# Mutating an antibody Fv against a Paraburkholderia antitoxin domain

The starting design was an antibody Fv directed at an antitoxin Xre/MbcA/ParS-like toxin-binding domain-containing protein from Paraburkholderia.

Target: MAGLENYYAGDESWDNLEKLALKEYKDVPEVREISARLGENLGLACVIYATIGCGGAEWLDQKVPVLDDLRPLDCINDPVLIKRLREALMRFPV

Starting design: VH: EVQLVESGGGLVQPGGSLRLSCAASGFTLSTGATSWVRQAPGKGLEWVSVISLWRGTYYADSVKGRFTISRHNSKNTLYLQMNSLRAEDTAVYYCARSSGFEIVWGQGTTVTVSS VL: DIVMTQSPSFLSASVGDRVTITCRASQGIGIWVAWYQQKPGKAPKLLIYAADILQSGVPSRFSGSGSGTEFTLTISSLQPEDFATYYCQQHYRGSPATFGQGTKLEIK

In silico complex, binder last:
């Protein structure tokens, strides 16, 4: 199967989610830690917290099957892999 | 330990009301997506309602206007207020939480709507 | 709403058989299908997410495939503990989750 980045819903969908996550979570203490580890990316940090919840900072170092066993931190500096991470964060079963 | 525990099911007459609760432990309900899914006796799964950042609150057409989902963060508890109950609402009601590509399910609580 | 249609509704197979269950979506949904196993009296269990991602702890004999409107769940070598009902469920963006009607698998 082609990588998850090939199903990326697009920047408009991401930007809408990011705006909602920023409004809700920008002041949560763990979000600041996640943001720092992402190179001061507060928007992405808020979406990760919205998705993962408590423990999101630790999650950044974990291999994730839907990312083809890459870590979230492996995805943030590659323009293709960031789309993989973003798409994964936009999809939940149930 | 991550857990969801439903309660509040029971026998109710048509037209009645009932409030289901889903208490979470081991994680917070303020993140992820949390849903009610029901299963009528001998039938398949039917999604009922969700509360999440992606969609806010949303309801299946079969319950829209009669059921209200809510979340109380200080109690770490999800609720389903069910009004104007009908016989076809008879089912086991599960709460389910989707987070980090995992799903946690409760054990279910049974609602019976009968004269 | 996106309608998910499973086939067959009922399936009887022997231990060791290869079993395939199919799910068809009423519109294109990319890869956004999950598969669940449910045993009597228990909550459903997620097996497969995003068409082909196997959940942790799920045996490798389970696999998923498909995109667009047609999706399959395959059990490569059926085991006695695989007696259950199986559901597909779409998790496409901007739409409420909907389940297929289920496939009851008997092992004979």
């Amino acid at each position: 199967m082609a990588g998850l980045e090939n199903y990326y819903a697009g920047d408009e969908s991401w930007d809408n989610l990011e705006k909602l996550a920023l409004k809700e979570y920008k002041d949560v203490p763990e979000v600041r830690e996640i943001s720092a580890r992402l190179g001061e990316n507060l928007g992405l940090a808020c979406v990760i917290y919205a998705t993962i919840g408590c423990g999101g900072a630790e999650w950044l170092d974990q291999k994730v099957p839907v990312l083809d066993d890459l870590r979230p931190l492996d995805c943030i500096n590659d323009p293709v892999l960031i789309k993989r991470l973003r798409e994964a964060l936009m999809r939940f079963p149930v | 330990e991550v857990q969801l525990v439903e309660s509040g099911g029971g026998l109710v007459q048509p037209g009645g009301s009932l409030r289901l609760s889903c208490a979470a432990s081991g994680f917070t309900l303020s993140t992820g997506a949390t849903s009610w899914v029901r299963q009528a006796p001998g039938k398949g799964l039917e999604w009922v309602s969700v509360i999440s950042l992606w969609r806010g609150t949303y309801y299946a057409d079969s319950v829209k206007g009669r059921f209200t989902i809510s979340r109380h963060n200080s109690k770490n508890t999800l609720y389903l207020q069910m009004n104007s109950l009908r016989a076809e609402d008879t089912a086991v009601y599960y709460c389910a939480r989707s987070s980090g590509f995992e799903i946690v399910w409760g054990q279910g609580t049974t609602v019976t709507v009968s004269s | 709403d996106i309608v998910m249609t499973q086939s067959p509704s009922f399936l009887s197979a022997s231990v060791g058989d290869r079993v395939t269950i199919t799910c068809r979506a009423s519109q294109g949904i990319g890869i956004w299908v999950a598969w669940y196993q449910q045993k009597p009296g228990k909550a459903p269990k997620l097996l497969i997410y995003a068409a082909d991602i196997l959940q942790s702890g799920v045996p490798s004999r389970f696999s998923g495939s498909g995109s667009g409107t047609e999706f399959t769940l395959t059990i490569s070598s059926l085991q006695p503990e695989d007696f259950a009902t199986y559901y597909c469920q779409q998790h496409y963006r901007g739409s409420p989750a909907t389940f297929g009607q289920g496939t009851k698998l008997e092992i004979k």

Nothing here was measured; all structures and outcomes were computed. Binder residues carry HC or LC, for heavy or light chain, and unprefixed residues are the target's. Numbering is sequential along each chain.

CDR-H1 and CDR-H3 hydrogen-bonded to the backbone at A50, T51 and I52, while CDR-H2 lay against L17, L20 and A21. The target's tail, F92 to V94, sat between CDR-H3 and CDR-L3. CDR-L1 met L4, Y7 and R91, and CDR-L2 covered P65 and V66.

## LC G94->E

LC G94, in CDR-L3, had no steady target contact. LC G94->E was a predicted gain for binding, and the design became the current lead. The glutamate made no lasting contact either, so the interface did not explain the gain.

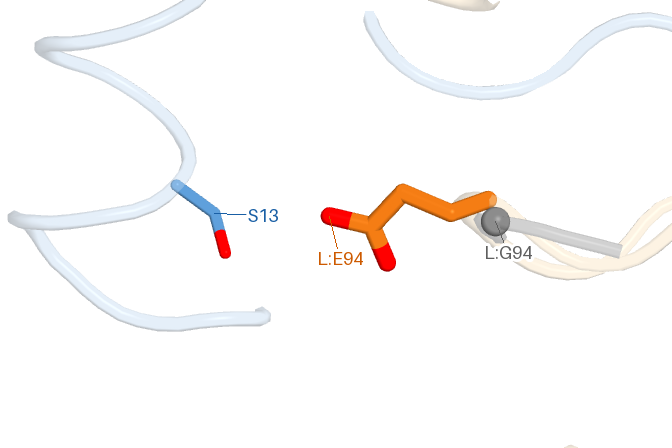
LC G94->E near target S13, with the old side chain gray, the new one orange and target residues blue. Each close-up shows one of several predicted models, with close polar atoms joined by dashes; the discussion ignores those that don't recur across predictions.

## HC S98->G

HC S98, in CDR-H3, hydrogen-bonded to the P93 backbone. HC S98->G yielded a looser binder in the model. Glycine only grazed F92 and V94, and a new bond from HC R55 to the V94 backbone did not compensate. The serine hydroxyl probably helped pin the tail.

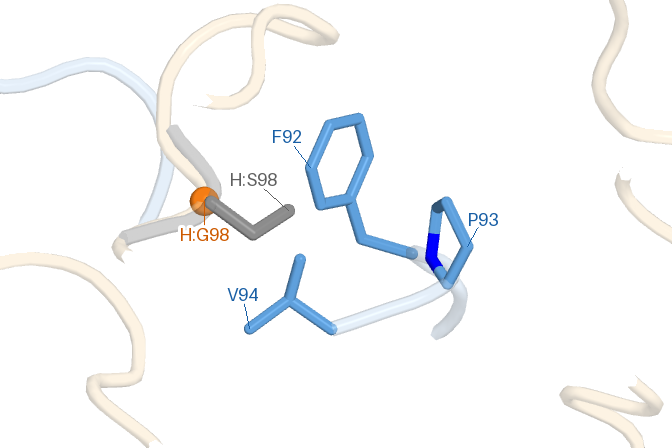
HC S98->G beside target F92, P93 and V94.

## HC I103->D and LC H91->T

HC I103 rested against P93 and V94, and LC H91 against F92 and P93. With HC I103->D and LC H91->T, predicted binding suffered badly. The Fv could not be placed reliably. Either a charge beside the nonpolar tail or the loss of the histidine ring might have been responsible.

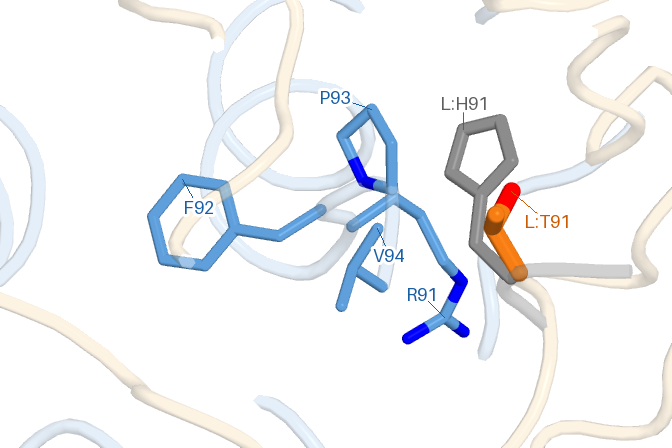
LC H91->T, laid onto the earlier pose, with target R91, F92, P93 and V94.

## HC S30->N and LC I53->T

HC S30 made a backbone hydrogen bond to Y25, and LC I53 covered P65 and V66. By the model's reckoning, the HC S30->N, LC I53->T variant bound about as well as the current lead, which stayed in place. Both contacts survived, and HC W54 picked up T51. A backbone bond can tolerate a side-chain swap, and threonine's branched shape probably stood in for isoleucine's.

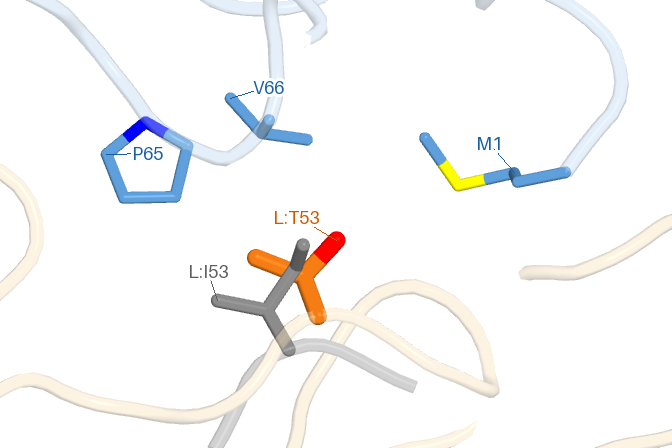
LC I53->T with target M1, P65 and V66.

## HC S98->T and HC I103->D

HC S98->T altered the serine bonded to P93, and HC I103->D replaced the isoleucine against P93 and V94. The computed outcome was a steep decline, with no dependable pose. Having now appeared in two such pairs, the aspartate was suspect, though threonine's extra methyl could also have crowded the tail.

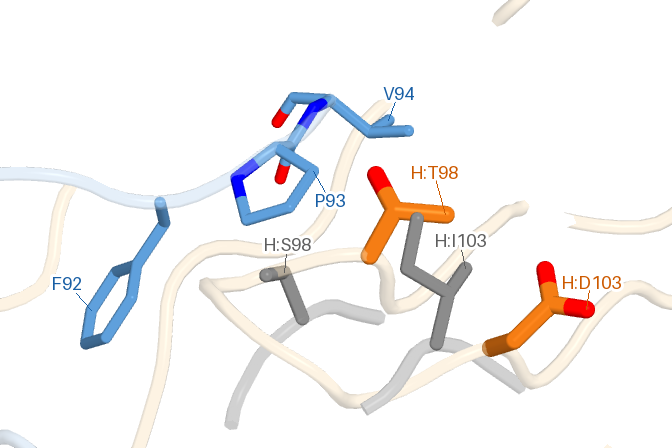
HC S98->T and HC I103->D, laid onto the earlier pose, with target F92, P93 and V94.

## HC T31->N and HC L53->I

HC T31 touched Y25, Y49, A50 and G53, while HC L53 touched L17, L20 and A21. With HC T31->N and HC L53->I, the Fv was expected to associate more readily, and it became the current lead.

Asparagine gave up Y49 but hydrogen-bonded to the A50 backbone, and isoleucine traded L20 for A50. HC W54 gained contacts with T51 and M90 and a bond to the L89 backbone. The two loops seemed to fit better around A50, though neither mutation could be credited alone.

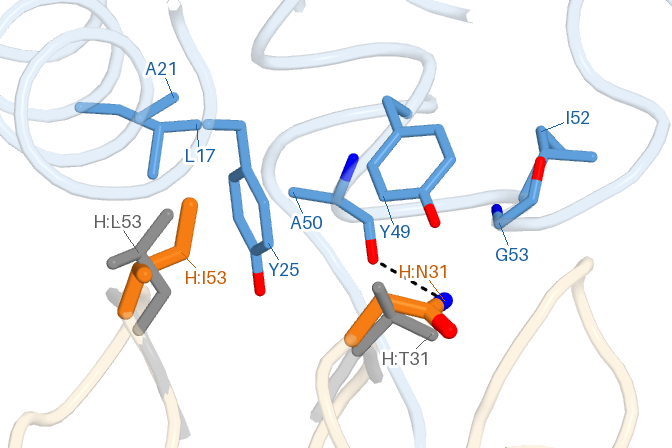
HC T31->N and HC L53->I with target L17, A21, Y25, Y49 and A50.

## HC G100->D and LC Y49->K

HC G100 bonded backbone to backbone with T51, and the framework residue LC Y49 lay against V66 and P93. HC G100->D with LC Y49->K was a large predicted loss, leaving the binding mode uncertain. Aspartate may have obstructed the close backbone approach, and lysine was probably a poor substitute for a ring on nonpolar surface.

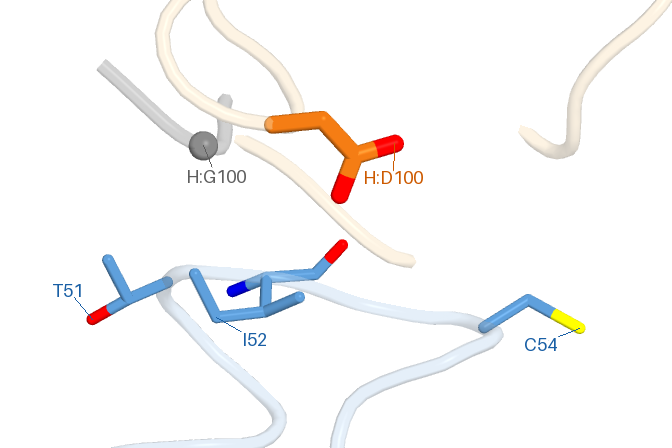
HC G100->D, laid onto the earlier pose, with target T51, I52 and C54.

## HC S98->D and HC S99->P

HC S98 touched F92 and bonded to the P93 backbone, while HC S99 bonded to that of T51. HC S98->D and HC S99->P yielded a far looser modelled binder, with no trustworthy placement. Both hydroxyls were gone, and proline may also have distorted the loop.

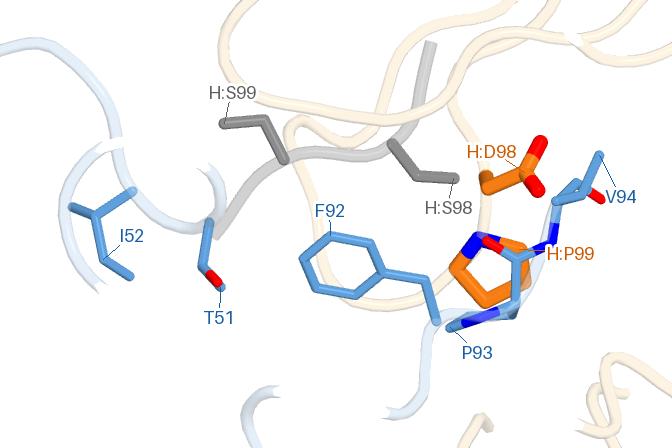
HC S98->D and HC S99->P, laid onto the earlier pose, with target T51, I52, F92, P93 and V94.

## HC I53->L and HC I103->T

HC I53 contacted L17, A21 and A50, and HC I103 contacted V94. With HC I53->L and HC I103->T, computed binding suffered sharply.

The restored leucine met L20 and A21, threonine shifted to P93, and HC S35 gained a bond to the V94 backbone. HC N31 lost Y25 and its A50 bond, and HC R71 lost a salt bridge to E24. The heavy chain had apparently shifted its seat, which either mutation could have caused.

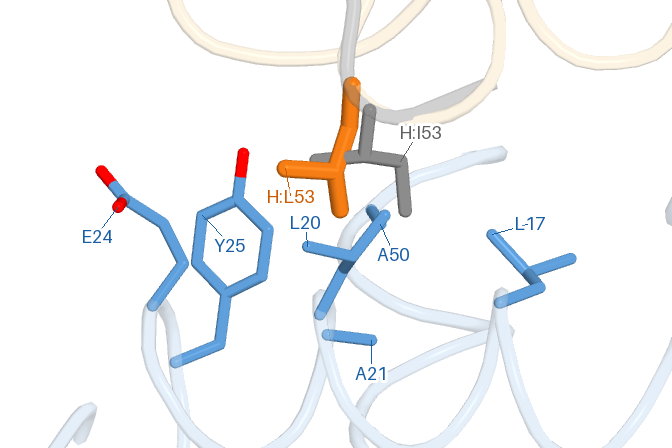
HC I53->L with target L17, L20, A21, E24, Y25 and A50.

## LC G30->F

LC G30, in CDR-L1, only brushed Y7. The model rated the LC G30->F variant much weaker than the current lead and could not settle its position. The ring may have been too bulky for the space beside L4 and Y7.

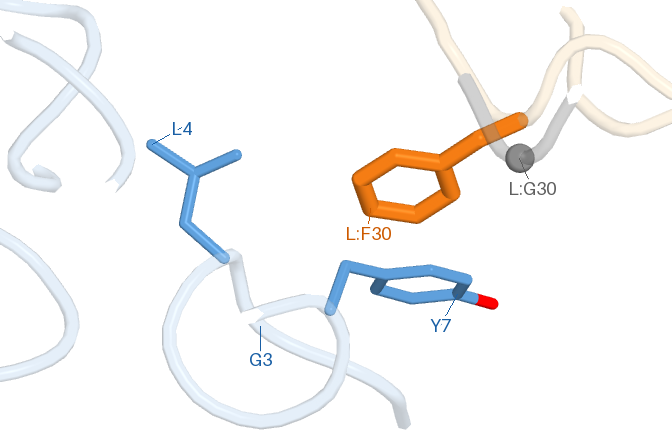
LC G30->F with target G3, L4 and Y7.

## HC W54->F and HC I103->Y

HC W54 touched L17, A50, T51, M90 and F92 and bonded to the L89 backbone; HC I103 touched V94. HC W54->F and HC I103->Y brought a severe predicted decline and no convincing complex. Phenylalanine lacks the indole's breadth and its NH donor, while tyrosine may have crowded the tail.

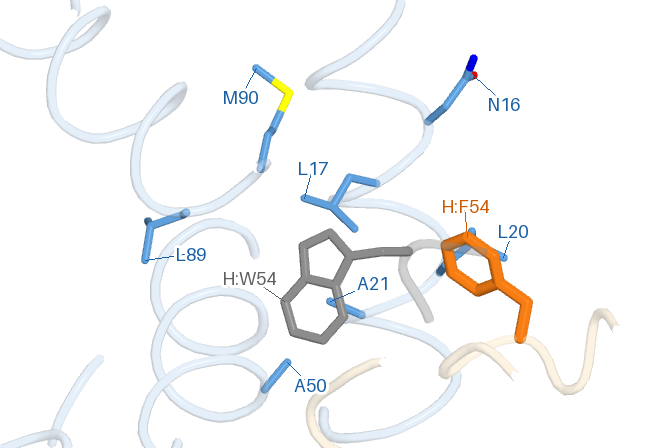
HC W54->F, laid onto the earlier pose, with target L17, L20, A21, A50, L89 and M90.

## LC I53->S

LC I53 still covered P65 and V66. The LC I53->S variant was expected to associate far less readily. Serine hardly reached either residue, probably for want of the methyl that threonine had offered. Across the interface, HC I53 exchanged A50 for L20, HC N31 lost G53, and the bridge from HC R71 to E24 broke.

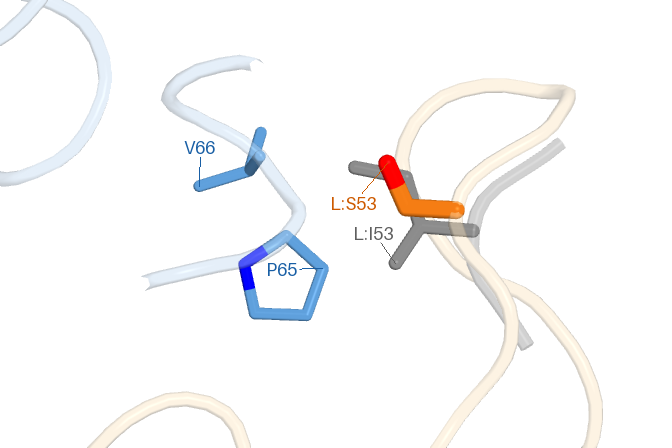
LC I53->S with target P65 and V66.

## LC G30->D and LC W32->Q

LC G30 skimmed Y7, and LC W32 lay against L4, E87 and R91. LC G30->D with LC W32->Q was a predicted gain, and this design became the current lead. Aspartate made fuller contact with Y7, while glutamine kept only R91. Smaller, polar side chains may have suited this partly charged edge, although the contacts did not reveal which mutation helped.

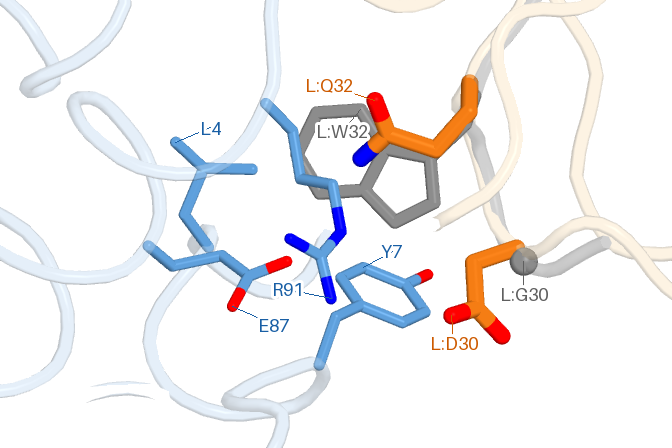
LC G30->D and LC W32->Q with target L4, Y7, E87 and R91.

## LC I53->S with the new CDR-L1

In the new lead, LC I53 remained on P65 and V66. Here LC I53->S yielded a looser modelled binder, though the drop was milder than before. Serine again scarcely met the patch, the likely cause. LC D30 gained a salt bridge to R91 and HC S99 a bond to the I52 backbone, but HC S98 lost V94 and LC R93 lost R91.

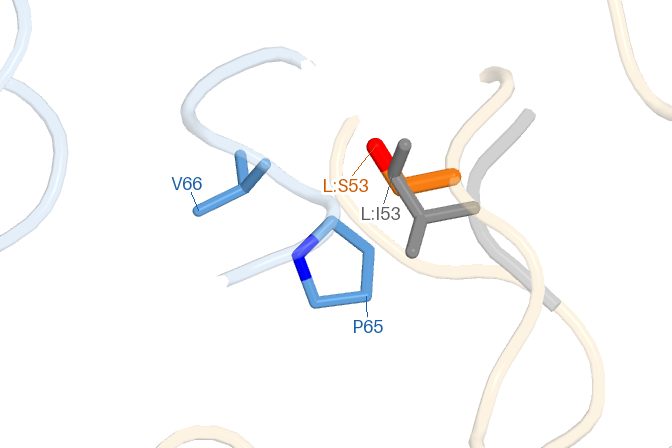
LC I53->S in this background, with target P65 and V66.

## HC G32->S

HC G32 bonded backbone to backbone with A50. With HC G32->S, predicted binding suffered greatly. That bond persisted and HC S35 reached V94, but HC N31 lost both its bond and its packing with A50, and HC I53 lost Y25. Even a small side chain seemed enough to displace its neighbors.

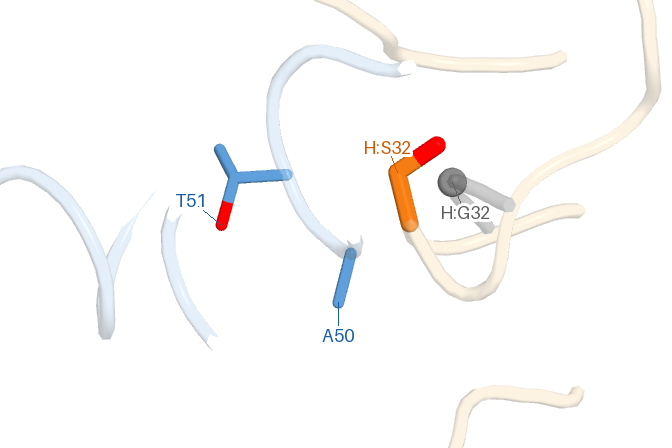
HC G32->S with target A50 and T51.

## HC S98->G and HC G100->R

HC S98 touched F92 and V94 and bonded to P93, while HC G100 paired with the T51 backbone. The HC S98->G, HC G100->R variant was computed to be far weaker, without a credible pose. The glycine substitution had already been costly alone, and arginine probably added crowding near T51.

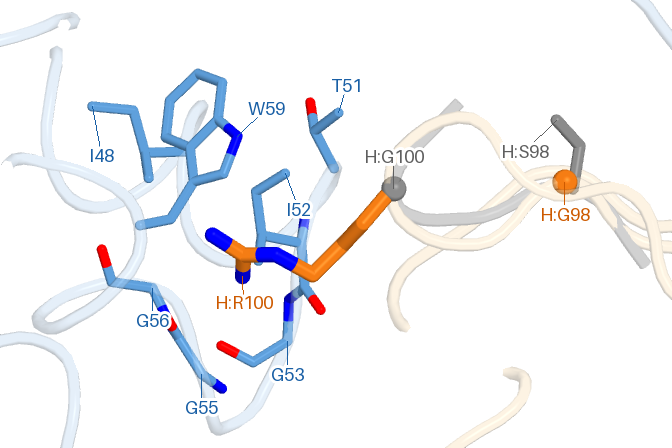
HC S98->G and HC G100->R, laid onto the earlier pose, with target I48, T51, I52, G53 and W59.

## HC W54->T and LC H91->L

HC W54 spanned L17, A50, T51, M90 and F92 and bonded to L89, while LC H91 met F92 and P93. After HC W54->T and LC H91->L, the predicted outcome was a heavy decline, with the pose unresolved. Two rings contacting F92 had gone at once, and threonine was probably too small to fill the tryptophan's site.

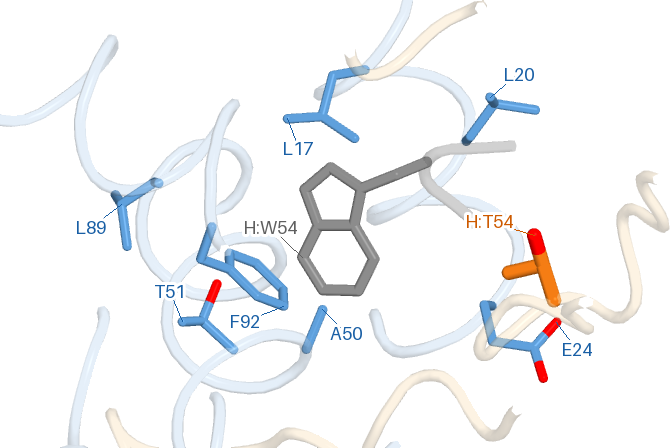
HC W54->T, laid onto the earlier pose, with target L17, L20, A50, T51, L89 and F92.

## The best design and what the target wants

The best design carried HC T31->N, HC L53->I, LC G30->D, LC W32->Q and LC G94->E. It was predicted to bind far better than the start, with a confidently modelled interface.

Final design: VH: EVQLVESGGGLVQPGGSLRLSCAASGFTLSNGATSWVRQAPGKGLEWVSVISIWRGTYYADSVKGRFTISRHNSKNTLYLQMNSLRAEDTAVYYCARSSGFEIVWGQGTTVTVSS VL: DIVMTQSPSFLSASVGDRVTITCRASQGIDIQVAWYQQKPGKAPKLLIYAADILQSGVPSRFSGSGSGTEFTLTISSLQPEDFATYYCQQHYRESPATFGQGTKLEIK

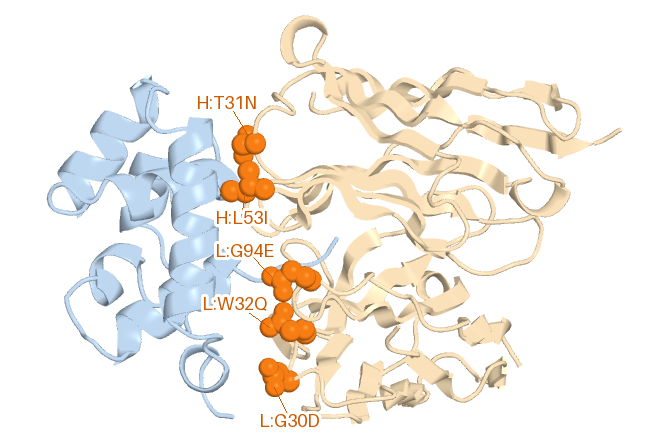
The final complex, with the target pale blue, the binder pale orange and the mutated side chains as orange spheres.

The predictions favored a close approach to the A50 and T51 backbone, using glycine at HC 32 and HC 100 and hydrogen bonds from HC N31 and HC S99. Beside these, the nonpolar surface around L17 and M90 suited HC I53 and the large indole of HC W54. HC F101 reached W59, V66, A88 and F92, but was never varied.

At the tail, they favored a small hydroxyl at HC 98, flanked by HC I103 and LC H91. P65 and V66 preferred a branched side chain at LC 53, with LC Y49 alongside, while the edge at Y7 and R91 suited the polar pair LC D30 and LC Q32.

The clearest things to avoid were serine at HC 32 or LC 53, glycine at HC 98 and phenylalanine at LC 30, each predicted to weaken binding alone. Replacing HC W54, HC S99, HC G100, HC I103, LC Y49 or LC H91 also looked costly, but that evidence came only from paired mutations.